# Designing a minibinder against a Halobacteriales universal stress protein

How can one small protein satisfy a strand's backbone, a helix's greasy side chains and a scattering of charges at once? That is the problem at this site on a universal stress protein family member from unclassified Halobacteriales. Hydrogen bonds demand alignment, nonpolar surfaces demand a close fit, and charges need either partners or water.

Target sequence: MRVIVGVNGSESAMAALDAAVERARTADDDLTVAVYGGPNPVDVVETQVRDRLSTLEIDVSVERLEGHPGGLLVERAEQGEFDRIVLAGGTRSPLGKIQFDSTVEFVLMNAQTAVTLIR

Starting minibinder, 73 residues: QEIYDFDNPGDESAMFEIAALLLSSEDVENISIARRLAREIRKMRKSKSIISLDEVRELIKKIEEEEEEEEEQ

This is the structural model for those sequences.
Amino acid sequence: MRVIVGVNGSESAMAALDAAVERARTADDDLTVAVYGGPNPVDVVETQVRDRLSTLEIDVSVERLEGHPGGLLVERAEQGEFDRIVLAGGTRSPLGKIQFDSTVEFVLMNAQTAVTLIR
Amino acid sequence: QEIYDFDNPGDESAMFEIAALLLSSEDVENISIARRLAREIRKMRKSKSIISLDEVRELIKKIEEEEEEEEEQ
Repeated sequence: MRVIVGVNGSESAMAALDAAVERARTADDDLTVAVYGGPNPVDVVETQVRDRLSTLEIDVSVERLEGHPGGLLVERAEQGEFDRIVLAGGTRSPLGKIQFDSTVEFVLMNAQTAVTLIR
Repeated sequence: QEIYDFDNPGDESAMFEIAALLLSSEDVENISIARRLAREIRKMRKSKSIISLDEVRELIKKIEEEEEEEEEQ
């Protein structure tokens, strides 16, 4: 499969990246990592991701999304004929509520491509 | 670790689950509101090229107000 993983550098996003890499190895997926800004600037996130991928000893494509990340991710997945978008599935608050970033919410509402959330 | 797979995000069962997830951060464990939100988002996906987060937030408020009015009858 062709899989695109959206990463904003949060702890949950980095955990989702790890899981996506492991699934890609098992399934022999063609993996692309799309980095976008969140709490940290996109160039910091890209460096963080490239370092993590080096540690995981996998050679995958890394792309920067410079603009509205939810819109760009949906568009990139369609234009690149990706089979699946992978994103972090949000965090559980102390009260048990699931909290998503706005990029994840946008993708869930607008994607025509299959979506996997990893929490 | 939890994994949620939405093979077709626009289908009815997927959108119901997505709506429930979107509402969970707000305070809503109301199945009726989740069903209505899912139906309205599915309509929007068919008629619009892009759905904004602001539109969805306004839709949630509208649905909540309508549910409250129906309960007062």

All structures and binding changes here are computed by a model, not measured.

Initially, the binder's strand pairs with target V115, L117 and R119, while its helices and loops meet the target from F100 to A111. Below, target residues are always marked as such; all others are the binder's.

## F6L

Is the starting binder improved by F6L?

Prediction: It appears not; modelled binding worsens. On the strand, F6 rests against target L108 and L117. Leucine keeps the backbone hydrogen bond to target V115 but loses that packing, and Y4 stops packing against target L117 too. The smaller side chain probably cannot span the surface the ring covers.

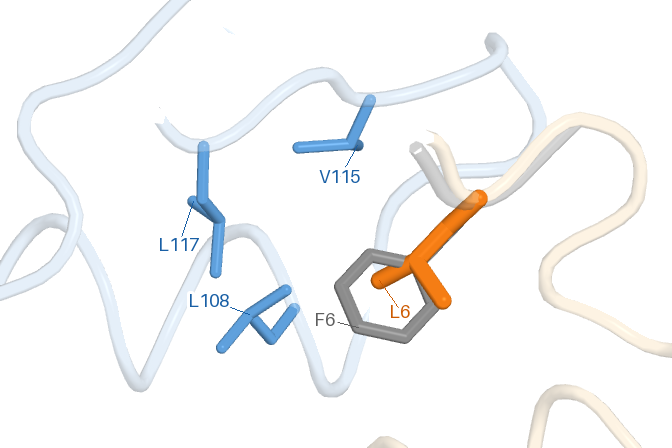
F6L beside target L108, V115 and L117, with the old side chain gray, the new one orange and target residues blue. Each close-up shows one of several predicted models, with close polar atoms joined by dashes; some don't hold up in repeat predictions, and the text doesn't count them.

## M15V+S49N+I51N

Does M15V+S49N+I51N improve binding?

Prediction: No, computed binding is far worse. Originally, M15 in the first helix grazes target L108, while loop residue S49 grazes target N110 and the I51 backbone hydrogen-bonds to it. The variant cannot be placed reliably, so the cause is unresolved.

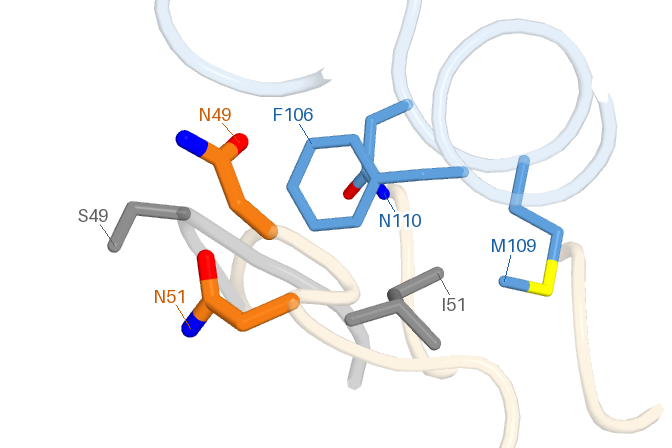
I51N and S49N overlaid on the earlier pose, near target F106, M109 and N110.

## D5E

If built, would the D5E variant beat the best design so far?

Prediction: Probably not; they would be even. The longer strand side chain keeps a hydrogen bond to target T116 and adds packing there, but trades a salt bridge with target R84 for one with target R23. The changes seem to balance.

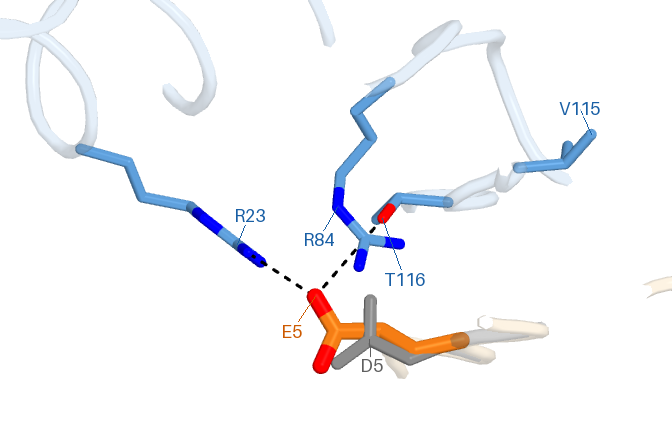
D5E with target R23, R84, V115 and T116.

## E2L

Is E2L tolerated without loss of affinity?

Prediction: Yes, with expected affinity about unchanged. Leucine preserves strand pairing and packing with target R119 but cannot form the salt bridge, suggesting that this charge pair is dispensable.

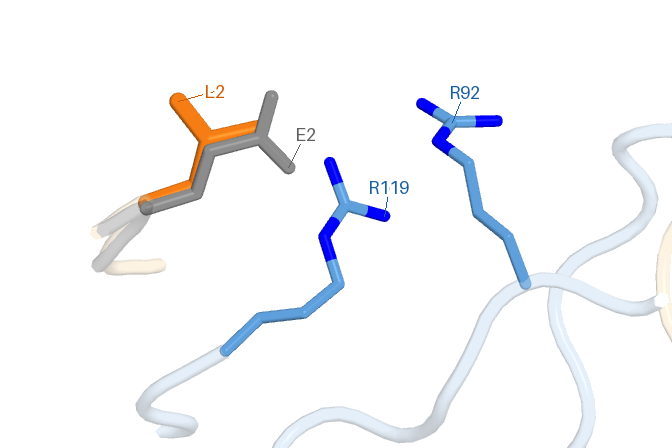
E2L with target R92 and R119.

## M15R+E26R+R45L

Is the binder improved by M15R+E26R+R45L?

Prediction: It appears not; modelled binding falls sharply. From the first helix, R15 gains hydrogen bonds to the backbone of target L108 and M109, and R26 gains a salt bridge with target E105. In the second helix, however, leucine loses R45's hydrogen bonds to the backbone of target M109 and A111. That loss may outweigh the gains, though this variant does not isolate it.

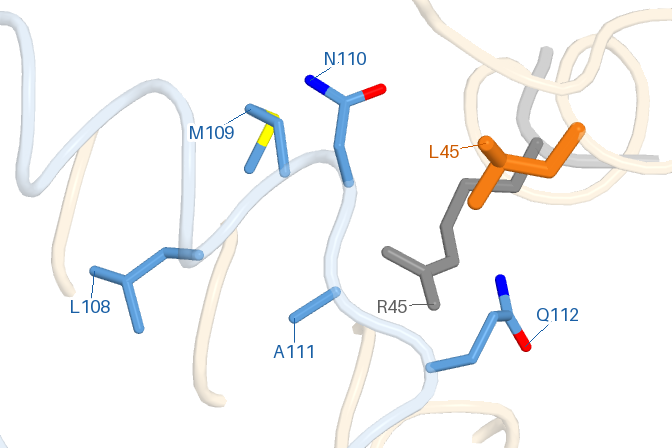
R45L beside target L108 through Q112.

## R45F

Does R45F improve binding?

Prediction: No, computed binding is far worse, with no dependable pose. Arginine donates hydrogen bonds to the backbone where the target helix ends, which phenylalanine cannot do. Neither can leucine, so a need for this polar contact would fit both variants.

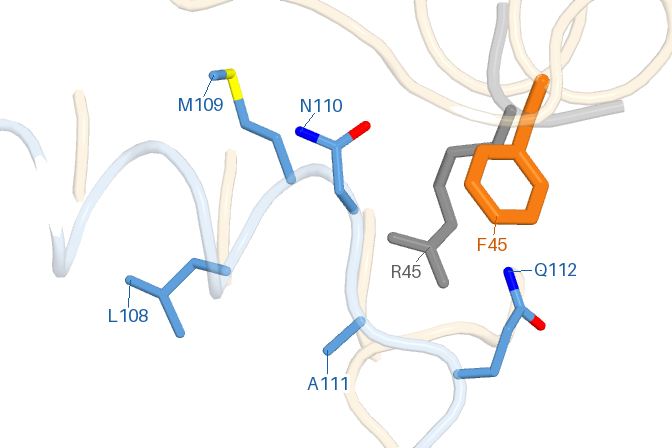
R45F overlaid on the earlier pose, beside target L108 through Q112.

## P9D+I18T+S52G

Would P9D+I18T+S52G, once built, outperform the best design so far?

Prediction: Probably not; it would fall far short, and its placement is uncertain. Beforehand, loop P9 lies against target T113 and A114, helical I18 meets target L108, and loop S52 brushes target M109. Added polarity or looser loops could each contribute.

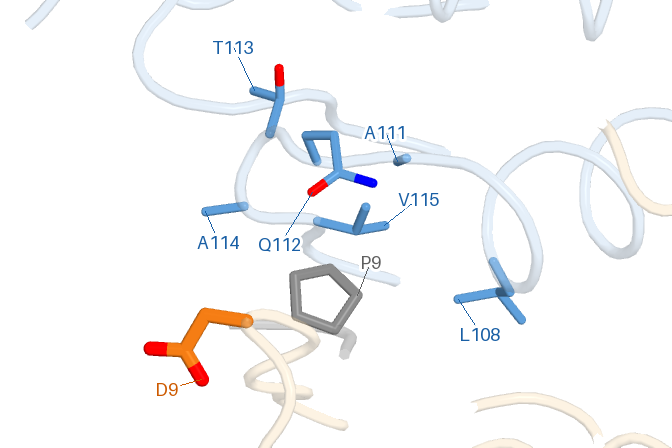
P9D overlaid on the earlier pose, near target Q112, T113 and A114.

## E2A

Is E2A tolerated without loss of affinity?

Prediction: Yes, and expected affinity even improves. Alanine gives up E2's contacts with target R119, as does Y4, and the strand resettles: Q1 now pairs with the backbone of target R119, while I3 pairs with target L117 and touches target G89. Since leucine was neutral here, small size may matter more than removing the charge. E2A is carried forward.

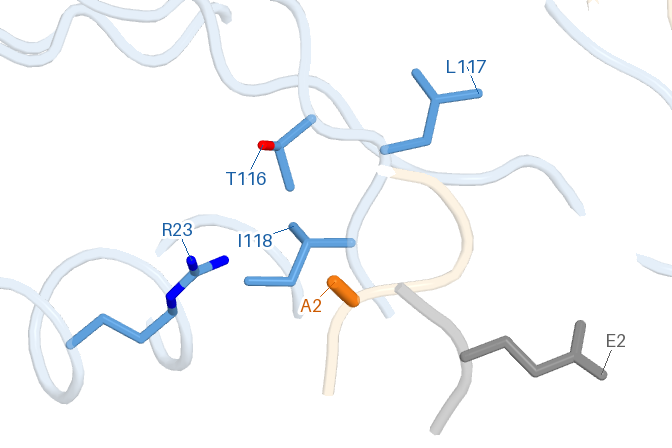
E2A with target R23, T116, L117 and I118, the old binder overlaid on the new pose.

## N30E+A34F+V56G

Is the E2A binder improved by N30E+A34F+V56G?

Prediction: It appears not; modelled binding is much weaker and the pose uncertain. Glycine removes a third-helix side chain that rests on target M109, and may loosen that helix. Loop N30 and second-helix A34 have no lasting target contact, but their replacements could disturb the fold.

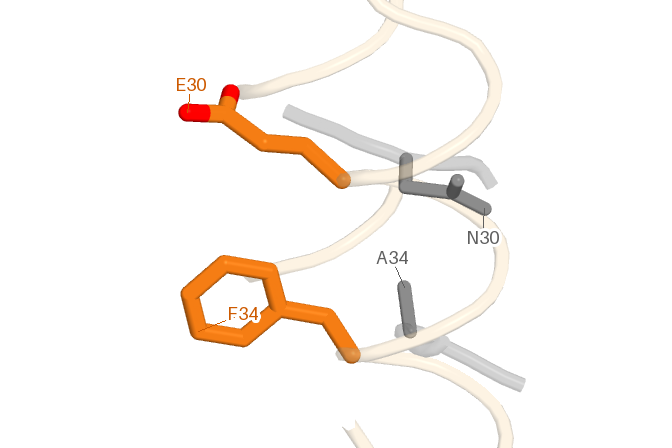
N30E and A34F overlaid on the earlier pose, with no target residue close enough to draw.

## F6M+D27E+L53V

Does F6M+D27E+L53V improve binding?

Prediction: No, computed binding drops steeply. Methionine keeps the strand's hydrogen bond to target V115 but loses packing against target L108, echoing F6L. Loop E27 retains the salt bridge with target K97. In the third helix, V53 still meets target M109 but trades target S102 and E105 for target F106. Poorer packing is plausible, though no single substitution can be blamed.

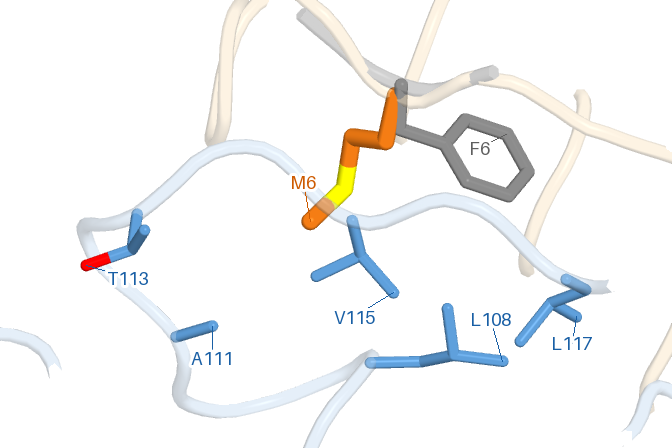
F6M with target L108, V115 and L117.

## D5N+S25Y+S52I

Assuming D5N+S25Y+S52I were built, would it beat the best design so far?

Prediction: Probably not; it would trail badly, and no reliable pose emerges. Asparagine lacks the charge D5 offers target R84, and tyrosine may crowd the spot where first-helix S25 hydrogen-bonds to target E105. S52 only skims target M109. Their separate effects remain unknown.

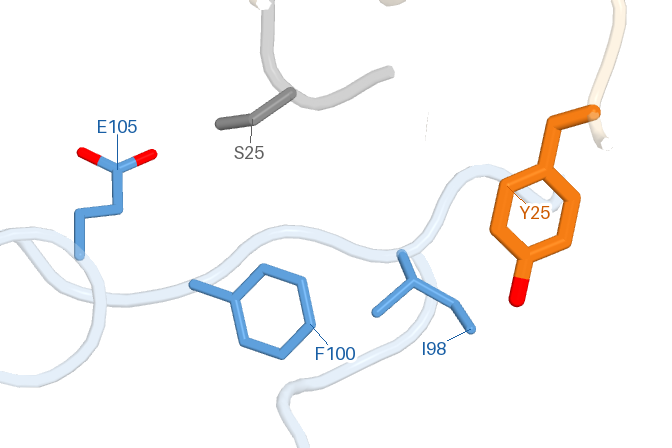
S25Y overlaid on the earlier pose, near target I98, F100 and E105.

## I33F

Is I33F tolerated without loss of affinity?

Prediction: No, expected affinity declines. Neither side chain at this second-helix position holds a target contact. Yet S25 loses its hydrogen bond to target E105, and D27 loses its salt bridge and packing with target K97, which S24 now touches. The bulkier ring may displace this neighboring segment.

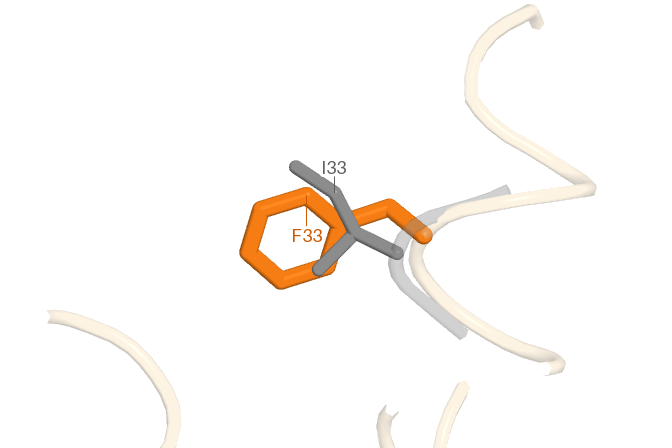
I33F, with no target residue close enough to draw.

## Y4E+D7E+L21I

Is the binder improved by Y4E+D7E+L21I?

Prediction: It appears so. On the strand, E4 keeps backbone pairing with target L117 but loses tyrosine's packing. Loop E7 preserves the salt bridge with target R84, and first-helix I21 still meets target F100. A2 takes over from Q1 in pairing with target R119, while I3 gives up its packing with target G89 and pairing with target L117. These contacts do not clearly explain the gain. All three substitutions are carried forward with E2A.

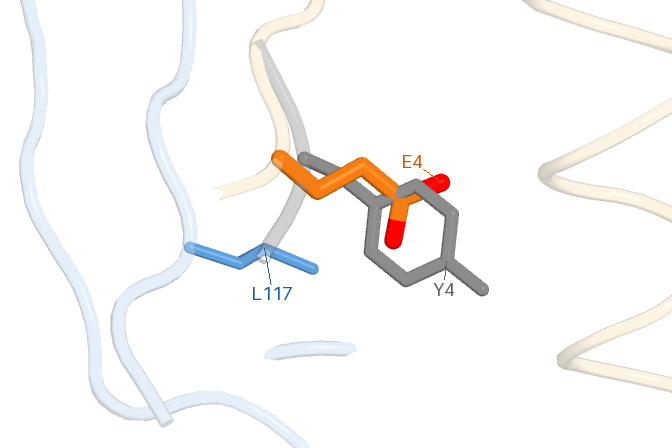
Y4E beside target L117.

## I3R+F6R+E7Q

Does I3R+F6R+E7Q improve binding?

Prediction: No, computed binding is far poorer, with no trustworthy placement. I3 has only glancing contacts, but F6 covers target L108 and L117, and E7 pairs with target R84. Losing the ring and the acid while adding positive charge near target arginines is probably unfavorable.

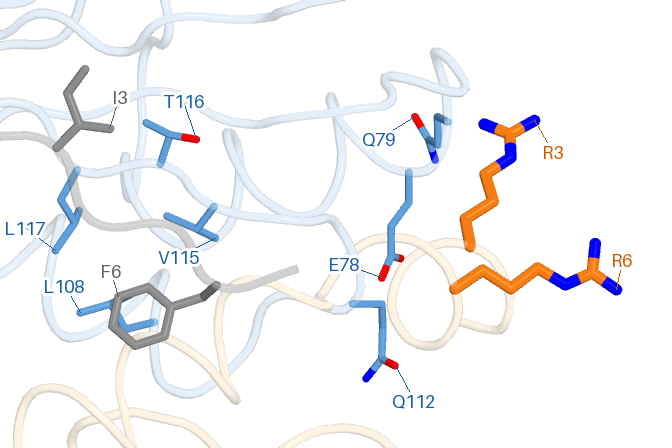
F6R and I3R overlaid on the earlier pose, near target L108, V115, T116 and L117.

## E64H

If built, would the E64H variant beat the best design so far?

Prediction: Probably not; it would fall short. This third-helix position makes no persistent target contact before or after, so the contacts offer no explanation.

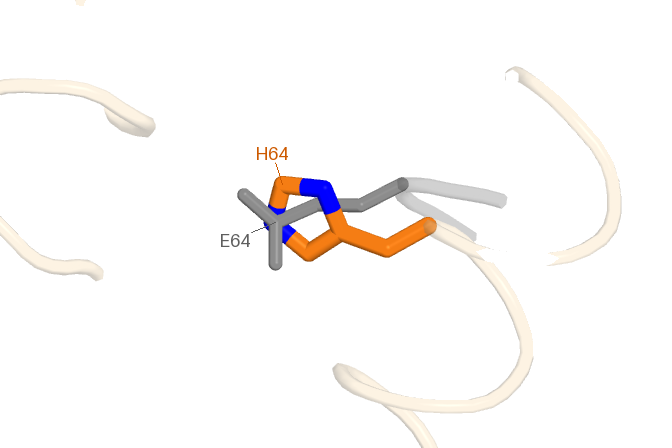
E64H, with no target residue close enough to draw.

## I3E+E4Y+A14G

Is I3E+E4Y+A14G tolerated without loss of affinity?

Prediction: No, expected affinity falls greatly. E3 gains a salt bridge with target R23 and packing against target R23 and T116, while Y4 keeps backbone pairing with target L117. These contacts do not account for the loss. Position 14 stays off the interface, although glycine could destabilize the first helix.

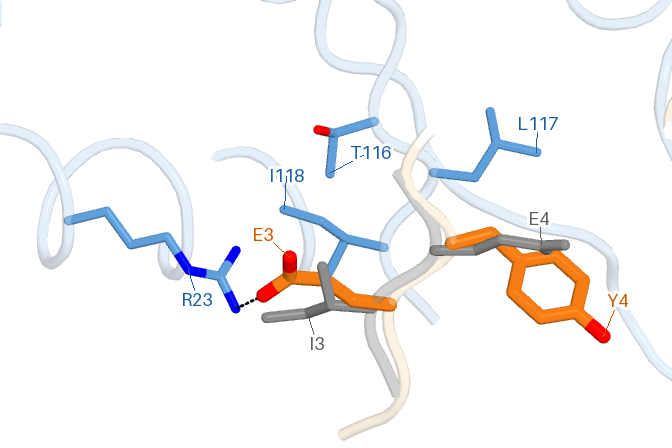
I3E and E4Y with target R23, T116, L117 and I118.

## D27K+I51W+L53V

Is the binder improved by D27K+I51W+L53V?

Prediction: It appears not; modelled binding is far worse and the pose unresolved. Lysine may repel target K97, D27's salt-bridge partner. Tryptophan could crowd the loop where I51 meets target M109 and N110, and valine may not reach L53's partners, target S102 and E105. The effects cannot be separated.

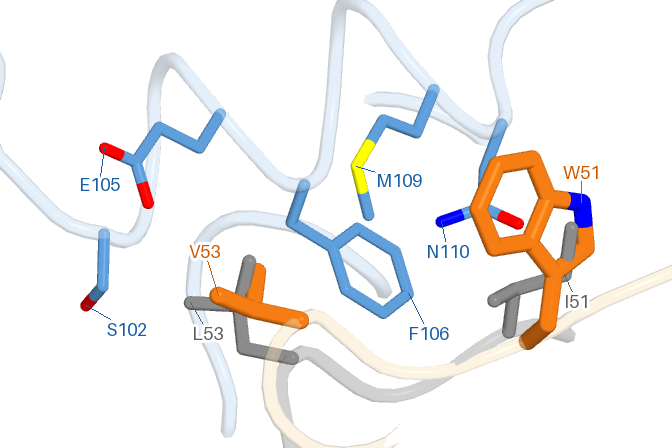
L53V and I51W with target S102, E105, F106, M109 and N110.

## E2A+Y4E+D7E+L21I

The best design overall carries these four substitutions and is predicted to bind far better than the start, with a confidently modelled interface.

Final sequence: QAIEDFENPGDESAMFEIAAILLSSEDVENISIARRLAREIRKMRKSKSIISLDEVRELIKKIEEEEEEEEEQ

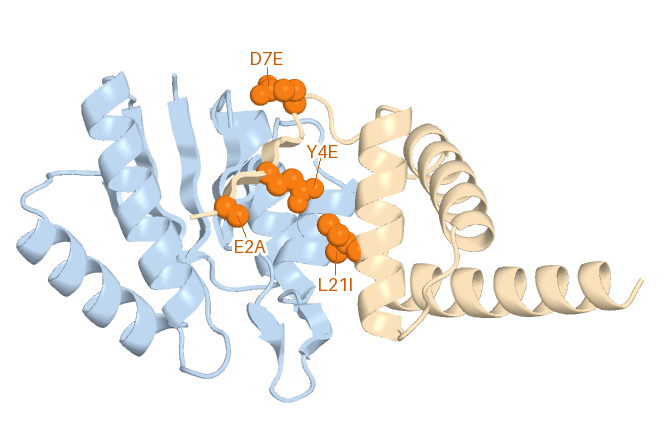
The final complex, target pale blue and binder pale orange, with side chains that differ from the start as orange spheres.

What does this target want? The predictions favor a strand paired with target V115, L117 and R119, with small alanine at position 2 and aromatic F6 over target L108 and L117. They also favor R45 donating hydrogen bonds at the end of the target helix. Single substitutions support each of these side-chain choices.

Less directly, they favor acids at positions 5, 7 and 27 facing the target's basic residues, small polar S25 beside target E105, and E4, E7 and I21 as a set. Nonpolar I18, I21, L22, I50, I51, L53 and V56 cover the target helix and its adjoining loop, though none is tested alone.

The predictions disfavor removing the ring at position 6, making position 45 nonpolar and enlarging I33 to phenylalanine. They also caution against assuming that a new salt bridge ensures a gain, or that positions outside the interface are free to change.